# Side-chain swaps in a nanobody directed at LolA

The nanobody covered a surface of *Parvibaculum* LolA, the outer membrane lipoprotein carrier protein, formed mainly by strands and loops, where hydrophobic side chains lay among charged ones. All structures and binding effects described here were predicted by computation, and none was measured.

LolA sequence: MRRALLVGLTVVPLALPAQAATCPMPDEIREEAVTRSFTQERHIEGMSRPLKSEGVLRAEDGRIAWHMLKPFDVETVITAEGITEAVDGGAPQPVSAGPANMGAGIARAAAALMRGQWTELETIFDVSPPVILESGEWKIMLTPVQERMKSVLGTIMVRGCEDVTHVEIGGESGDRQVIEFAPADVAP

Starting nanobody: QVQLVESGGGLVQPGGSLRLSCAASRSLRSFLFMGWYRQAPGKERESVASHIRGEDDEYADSVKGRFTISRDNAKNTVYLQMNSLKPEDTAVYYCTTLAPSSIPSSWGQGTQVTVSS

A model of the two together, with the target as the first chain:
């Protein structure tokens, strides 16, 4: 440090707008157990309309469940042992070998953010500093650390205020996704 | 990721038929979307046929009435039946699928179809 100290008394105008009083920073968000409803739109190259789905995300104690309920029932469960899918309430089937599979990276990212699990998040992604939007929401960018995952997902944008509300993925595979999270309702 | 392997391409005369196959590494019952795309030399990749669970199949105008997408869930295989083939149908044909979770879409490596005298 060449000149540590005189500058320390500089009156820096608080550059942060009132957002510090209304939206917590993303590292202040923490829940032991998460349940959220989601809507998801997936934009596939060459299709005139996005594919739409709805469901529930649940996460606690090393278990993440991404449960699509519409247009049909598929529950994807992620644990240290791996990833399974259960279709229409049937028996879970393995999706891939190995517990560190990155196949559900967005579900892992969302769950980690909502639960305040930054160490887990940073094993998968390089996390940008937060930017405060004009709306008062914070925004972060997640860039996968593994090149194979980065080439498919690209950089992921996450927005929120008191909670994660919006995730946007622009992958090089032509599979672009927009996900909105909301408090879970008991319907369906 | 789902592994996809296309087969059934080849050389065929105009007016002929081919059936392309796409073998998937797991059950098709979990897929939200399955599609066939093609890319001719020097052209952009275009959608040819698509299946979205619970909806009518969709086709590009250039192939409507000649091509049919189908599947066999027992064999985990998606098909593209191509009839009345034209030289304009010459391309590499790709299969793709989309799982309902946040798992990225999968693509095969493609199979060449050549329609020539």
């Amino acid at each position: 440090m060449r000149r540590a100290l005189l500058v320390g008394l500089t009156v820096v105008p608080l550059a942060l707008p009132a957002q510090a009083a209304t939206c917590p920073m993303p590292d202040e968000i923490r829940e032991e157990a998460v349940t959220r409803s989601f809507t998801q739109e997936r934009h596939i190259e060459g299709m005139s309309r996005p594919l739409k789905s709805e469901g529930v995300l649940r996460a606690e104690d090393g278990r993440i469940a991404w449960h699509m309920l519409k247009p049909f029932d598929v529950e994807t469960v992620i644990t240290a042992e791996g990833i399974t899918e259960a279709v229409d309430g049937g028996a879970p089937q393995p999706v891939s070998a190995g517990p560190a599979n990155m196949g559900a990276g967005i579900a892992r990212a969302a769950a980690a953010l909502m639960r305040g699990q930054w160490t887990e998040l940073e094993t998968i992604f390089d996390v940008s500093p937060p930017v405060i939007l004009e709306s008062g929401e914070w925004k972060i960018m997640l860039t996968p650390v593994q090149e194979r995952m980065k080439s498919v997902l690209g950089t992921i944008m996450v927005r929120g205020c008191e909670d994660v509300t919006h995730v946007e993925i622009g992958g090089e595979s032509g599979d672009r996704q927009v996900i909105e999270f909301a408090p879970a309702d008991v319907a369906p | 990721q789902v592994q996809l392997v296309e087969s059934g391409g080849g050389l065929v005369q105009p007016g002929g038929s081919l059936r392309l196959s796409c073998a998937a590494s797991r059950s098709l019952r979990s897929f939200l979307f399955m599609g066939w795309y093609r890319q001719a030399p020097g052209k952009e990749r275009e959608s040819v046929a698509s299946h979205i669970r619970g909806e009518d199949d969709e086709y590009a105008d250039s192939v409507k009435g000649r091509f049919t997408i189908s599947r066999d869930n027992a064999k985990n295989t998606v098909y593209l039946q191509m009839n009345s083939l034209k030289p304009e149908d010459t391309a590499v044909y790709y299969c793709t699928t989309l799982a309902p979770s946040s798992i990225p879409s999968s693509w095969g490596q493609g199979t060449q179809v050549t329609v020539s005298s």

Residues were numbered sequentially along each chain, without an antibody scheme. Target residues are marked as LolA's; all others belong to the nanobody. Each mutant was built on and compared with the reference, the best design up to that point.

## 1. R29S and S102E

R29 in CDR1 formed a salt bridge with LolA D88, while S102 in CDR3 touched LolA I106 and hydrogen-bonded to the LolA A107 backbone. The mutant came out ahead in the prediction and became the reference. S29 only grazed the target, and the E102 backbone bonded to LolA R42, which lost its bonds to A99 and I103. S101 gained a hydrogen bond to LolA E85. CDR3 may have settled more favorably, but neither swap was isolated.

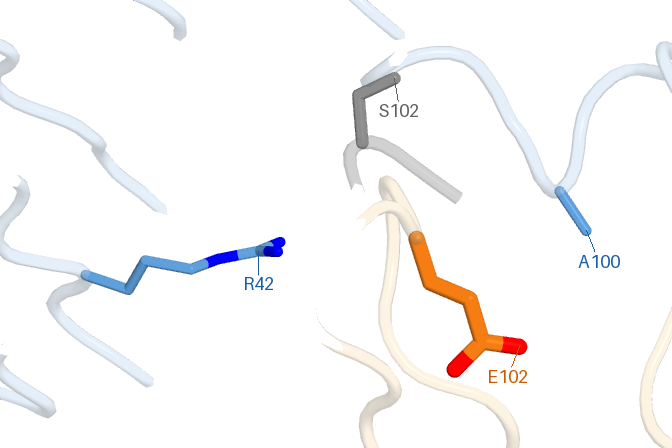
S102E near LolA R42 and A100, with the old binder laid onto the new pose, the old side chain gray, the new one orange and target residues blue. Only one of the repeated predictions is pictured each time, with dashes for its possible hydrogen bonds; the text goes by what most predictions agree on, which may be fewer bonds.

## 2. D56P and I103P

D56 in CDR2 had no lasting target contact; I103 in CDR3 lay against LolA M102, G103 and L153. The prolines were predicted to be tolerated, and the reference stayed. P56 remained free, and P103 touched LolA M102 and V152. New CDR3 backbone bonds may have offset polar contacts lost elsewhere.

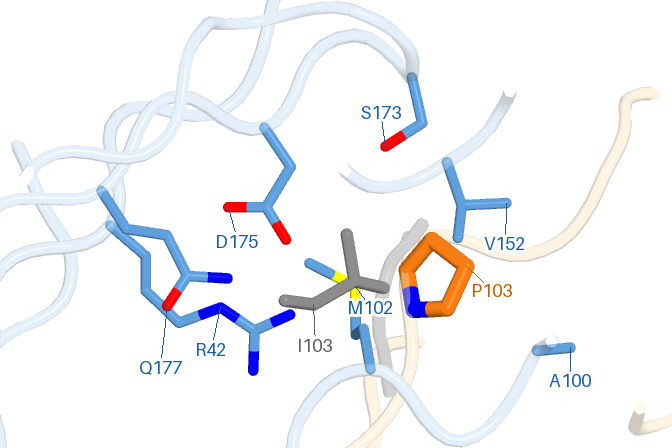
I103P with LolA M102, V152 and Q177.

## 3. R26I and R53T

R26 in CDR1 paired with LolA E85, and R53 in CDR2 rested on LolA F72 while pairing with LolA D88. The prediction was essentially unchanged, so neither swap was kept. The salt bridges disappeared, but T53 still touched LolA F72, suggesting that neither charge was essential.

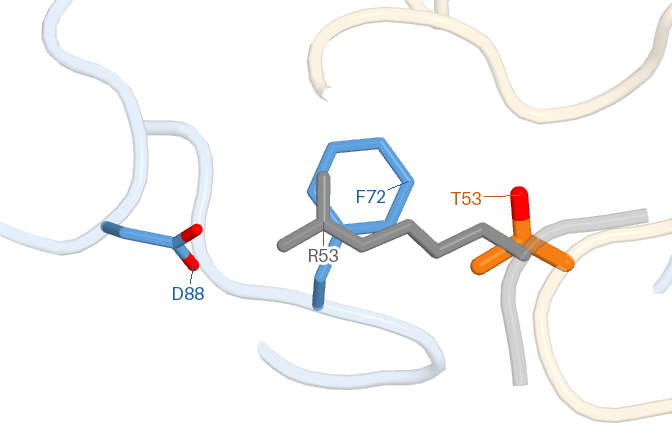
R53T beside LolA F72 and D88.

## 4. R53D and E58A

In CDR2, R53 contacted LolA F72 and D88, and E58 bonded to LolA S48 and R49. This mutant came out far behind in the prediction. D53 scarcely reached the aromatic ring, and A58 had no stable partner. Placing a carboxylate near acidic LolA D88 may have compounded the loss of the salt bridge to LolA R49.

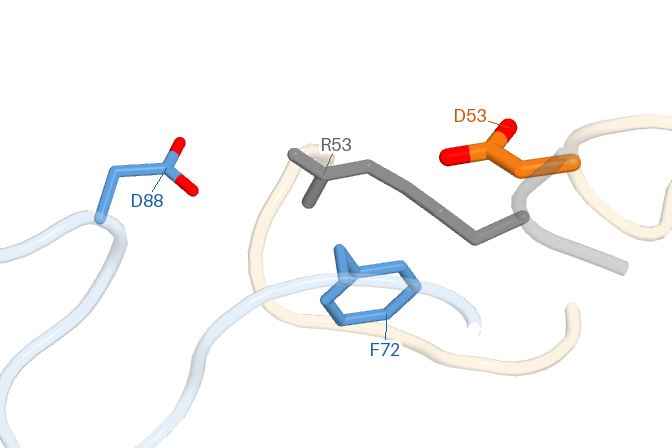
R53D beside LolA F72 and D88.

## 5. R26Y and R53K

The arginines paired with LolA E85 and D88 were changed to tyrosine and lysine, respectively. The combination was computed to be unfavorable. Y26 hydrogen-bonded to LolA E85, and K53 touched LolA F72 without forming a salt bridge. Since mutant 3 had tolerated losing the same bridges, side-chain shape may have mattered more than charge.

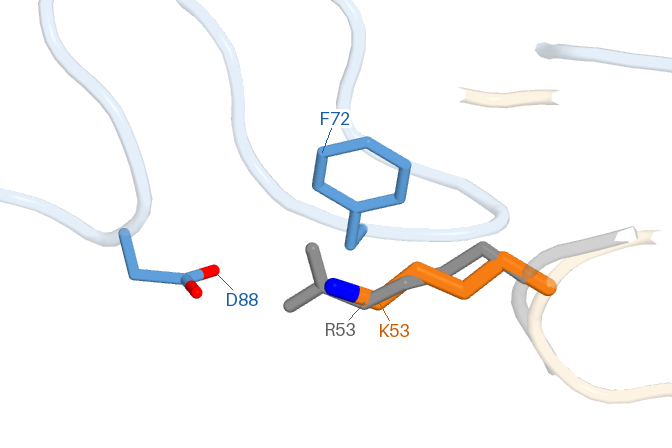
R53K with LolA F72 and D88.

## 6. S29I and R53L

S29 brushed LolA F72 and V87, while R53 engaged LolA F72 and D88. These swaps were predicted to be damaging. I29 made only a glancing contact, L53 made no persistent one, and L32 left LolA L51. The added hydrophobic groups apparently found little to pack against.

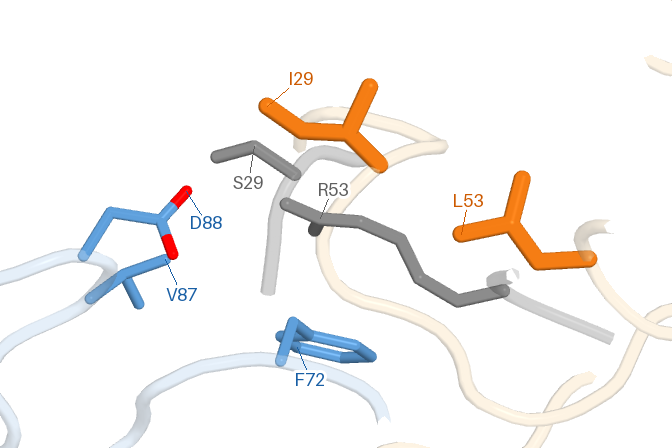
R53L and S29I near LolA F72, V87 and D88.

## 7. R53K and S101K

R53 lay against LolA F72 and D88; S101 in CDR3 bonded to LolA E85 and, backbone to backbone, to LolA G103. The double lysine mutant fell behind in the prediction. K101 lay along LolA W66, T76 and G103, while K53 retained only LolA F72. Lost polar bonds, or a charge in partly nonpolar surroundings, could have been responsible.

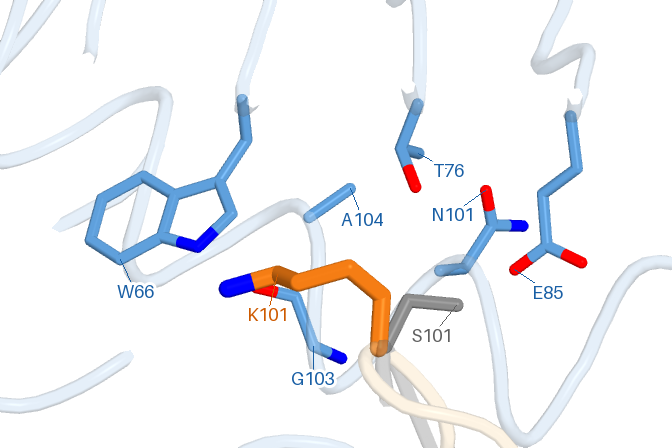
S101K among LolA W66, T76, E85 and G103.

## 8. I103P and P104F

In CDR3, I103 touched LolA M102, G103 and L153, and P104 touched LolA V152. The pair was computed to be favorable and was carried forward. P103 added a backbone bond to LolA Q177, while F104 spread across LolA L153, I169, G170, G171 and D175. The ring plausibly filled space that proline could not, with P103 perhaps stiffening the loop, although their contributions were not separated.

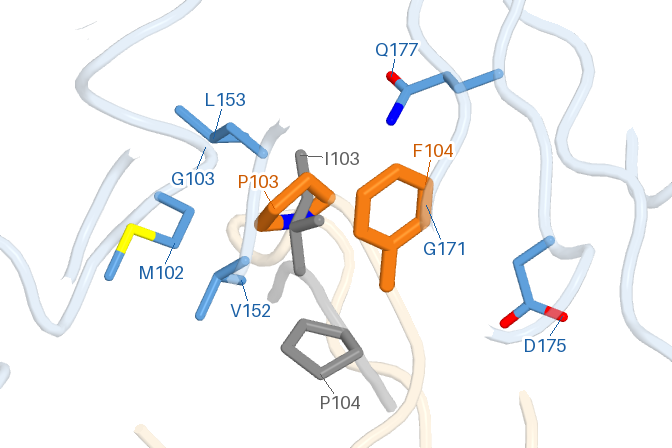
I103P and P104F with LolA M102, V152, L153, D175 and Q177.

## 9. E55D and S101E

E55 in CDR2 formed a salt bridge with LolA R49, and S101 bonded to LolA E85 and G103. The mutant came out level in the prediction and was not adopted. D55 preserved the bridge. E101 approached the like-charged LolA E85, but packing and a backbone bond with LolA A104 may have compensated.

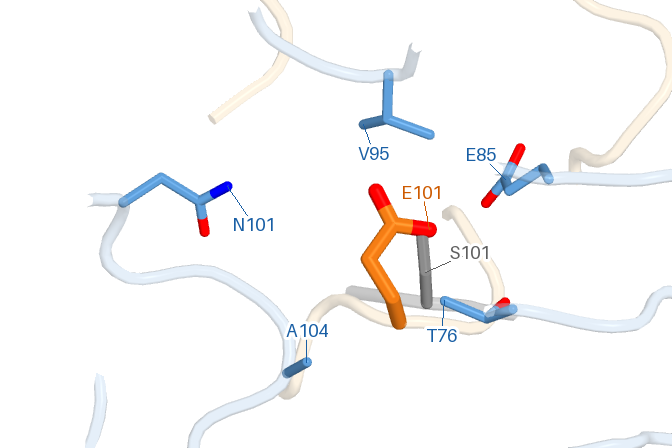
S101E near LolA E85 and A104.

## 10. L32I and P100I

L32 in CDR1 contacted LolA L51, P71 and F72. P100 in CDR3 sat on LolA M68 and V74, its backbone bonded to LolA R42. Together, the isoleucines were predicted to be damaging. I100 added LolA F72, but I32 lost LolA L51, and framework residues Y37 and R45 lost contacts with LolA E45. The altered shapes may have shifted how the nanobody sat.

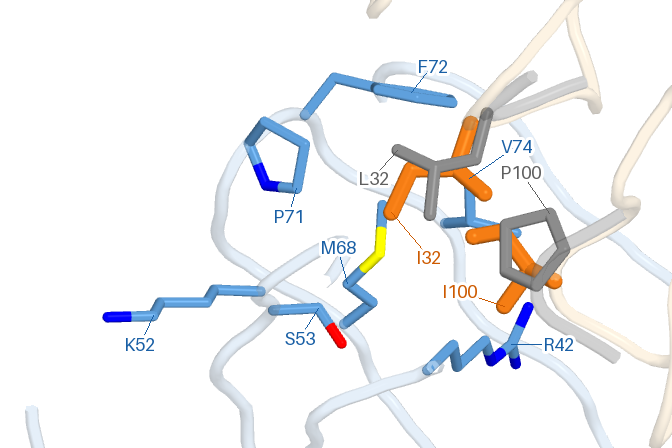
L32I and P100I with LolA R42, M68, P71, F72 and V74.

## 11. R26Y and S30K

In CDR1, R26 paired with LolA E85, and S30 skimmed LolA F72, E85 and V87. The computed effect was neutral, leaving the reference in place. Y26 hydrogen-bonded to LolA E85 and K30 leaned on LolA V87, apparently an even exchange for the salt bridge.

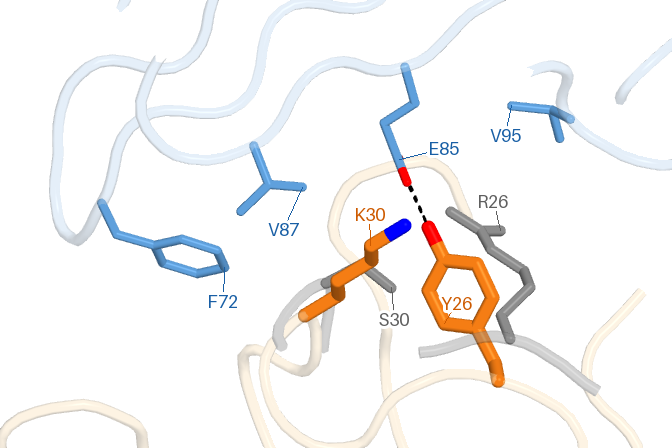
S30K and R26Y near LolA F72, E85, V87 and V95.

## 12. S29I and P103S

S29 lightly touched LolA F72 and V87; P103 met LolA M102 and L153 and bonded to LolA Q177. The swaps were predicted to be tolerated but were not retained. S103 kept the backbone bond without the packing, a loss perhaps balanced by I29 settling against LolA V87.

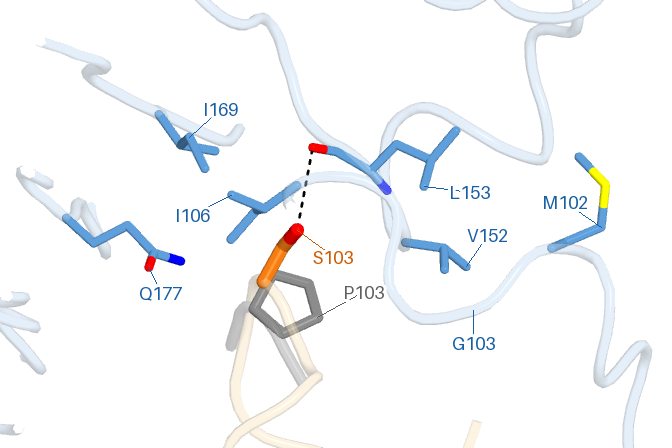
P103S with LolA M102, L153 and Q177.

## 13. S30R and S101G

S30 lay loosely by LolA F72, E85 and V87, whereas S101 hydrogen-bonded to LolA E85 and G103. The prediction placed this mutant behind the reference. R30 gained a salt bridge to LolA E85, and G101 kept only the backbone bond. Glycine may have loosened CDR3; loss of the serine hydroxyl had been tolerated in mutant 9.

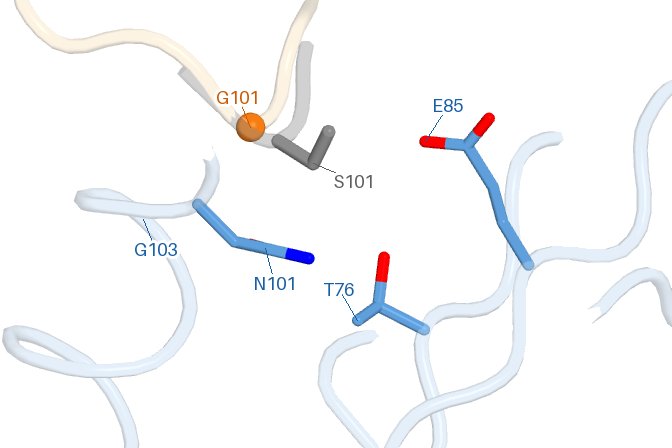
S101G near LolA T76, E85 and G103.

## 14. R53L and E58D

R53 contacted LolA F72 and D88, and E58 paired with LolA R49. The result was computed to be unfavorable. L53 touched only LolA F72, and D58 lost its partner, probably because aspartate was too short. Leucine had also featured in mutant 6, so either swap could have carried the cost.

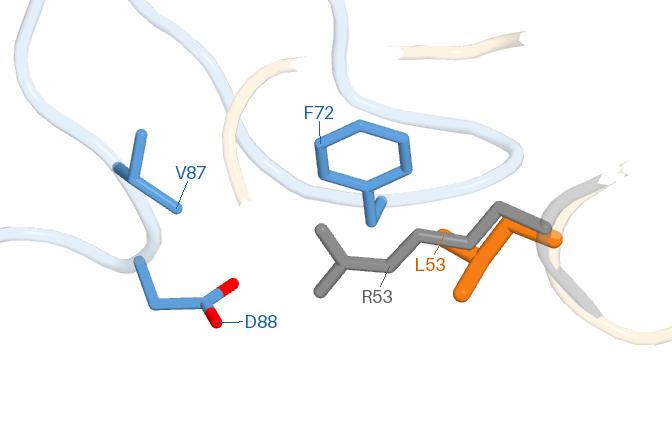
R53L with LolA F72, V87 and D88.

## 15. R26L and S101M

R26 and S101 both bonded to LolA E85, and S101 also to LolA G103. These hydrophobic swaps made little predicted difference, and the reference stood. L26 had no steady partner, while M101 nestled against LolA W66, T76 and A104. Uncharged packing may have replaced the polar bonds more effectively than lysine did in mutant 7.

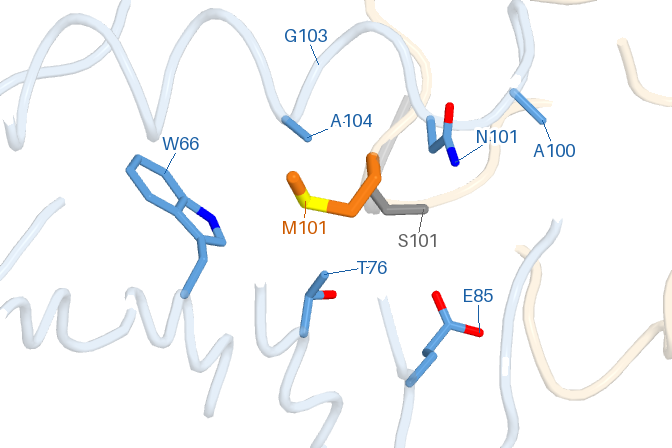
S101M among LolA W66, T76, E85 and A104.

## 16. R53V and S105T

R53 engaged LolA F72 and D88, while S105 in CDR3 just reached LolA I44 and D175. The mutant was predicted to be advantageous and became the reference. V53 kept the contact with LolA F72. T105 packed against LolA I44 and D175, bonding to the latter through backbone and side chain. Threonine's methyl group may have steadied this contact, and valine resembled the tolerated T53 in shape, but neither swap was tested alone.

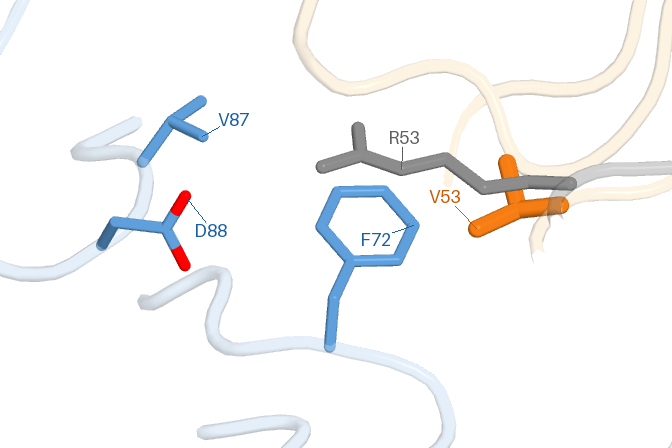
R53V with LolA F72, V87 and D88.

## 17. F31V and E55Y

F31 in CDR1 grazed LolA F72, and E55 paired with LolA R49. In the prediction, this mutant came out behind. V31 remained marginal, and Y55 lay against the arginine without a salt bridge. Lost charge pairing was a plausible cause, although F31 might also have supported its own loop.

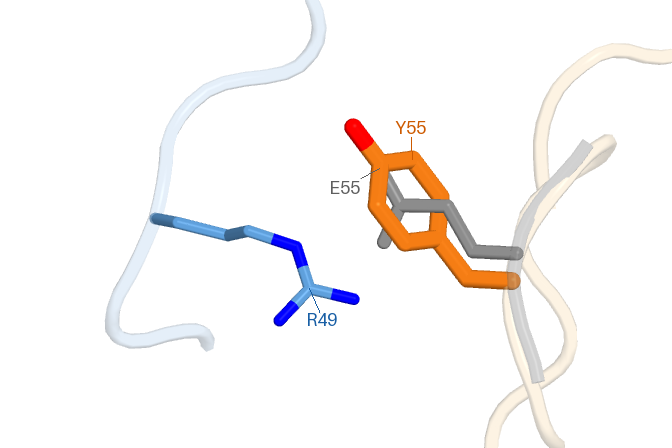
E55Y beside LolA R49.

## 18. L98P and S101N

In CDR3, L98 rested on LolA R42, and S101 bonded to LolA E85. The swaps were computed to be strongly unfavorable. Both new residues made only faint contact, and R45 lost its bridge to LolA E45. Proline, which restricts the backbone and lacks an amide hydrogen, may have distorted the base of CDR3, though N101 could have contributed.

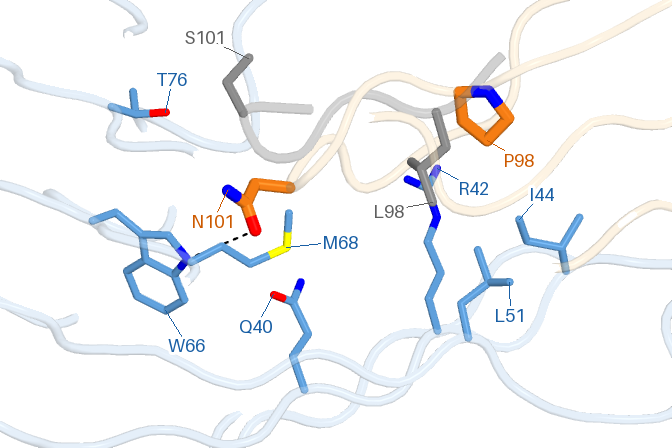
S101N and L98P with LolA R42, I44, W66 and T76.

## The resulting design

Mutant 16 was the best design and came out far ahead of the starting nanobody in the prediction. It carried R29S, R53V, S102E, I103P, P104F and S105T.

Final nanobody: QVQLVESGGGLVQPGGSLRLSCAASRSLSSFLFMGWYRQAPGKERESVASHIVGEDDEYADSVKGRFTISRDNAKNTVYLQMNSLKPEDTAVYYCTTLAPSEPFTSWGQGTQVTVSS

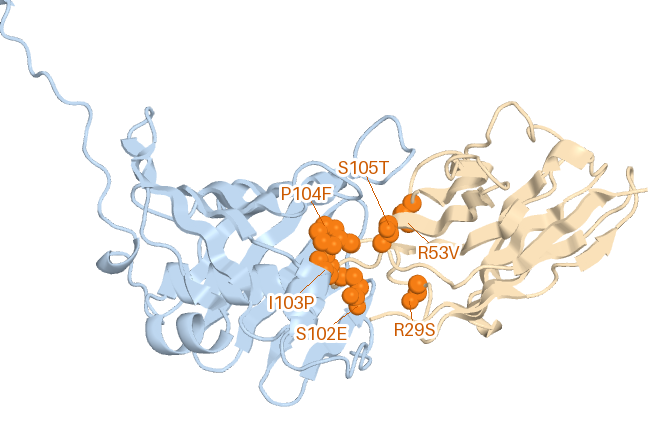
The final complex, with LolA pale blue, the nanobody pale orange and side chains differing from the start as orange spheres.

## What the predictions favored

Because swaps came in pairs, preferences at single positions were inferred. The predictions favored a CDR3 anchored by backbone bonds from positions 100 and 102 to LolA R42, from 103 to LolA Q177, and from 105 to LolA D175. The preferred side chains were leucine at 98, proline at 100 over LolA M68 and V74, an aromatic ring at 104 by LolA V152 and I169, and threonine at 105. Position 103 accepted proline or serine, and 101 accepted serine, glutamate or methionine.

Elsewhere, nonpolar L32, F33 and I52 covered LolA I44, M47, L51, M68 and P71, while Y37 and R45 held LolA E45. LolA R49 was best matched by acidic residues, either aspartate or glutamate at 55 and glutamate at 58. Against LolA F72, position 53 suited arginine or the compact, β-branched valine and threonine. Position 26 was permissive.

The predictions argued against combinations containing proline at 98, isoleucine at 32 and 100, lysine, leucine or aspartate at 53, or lysine, glycine or asparagine at 101, and against those that broke a salt bridge to LolA R49.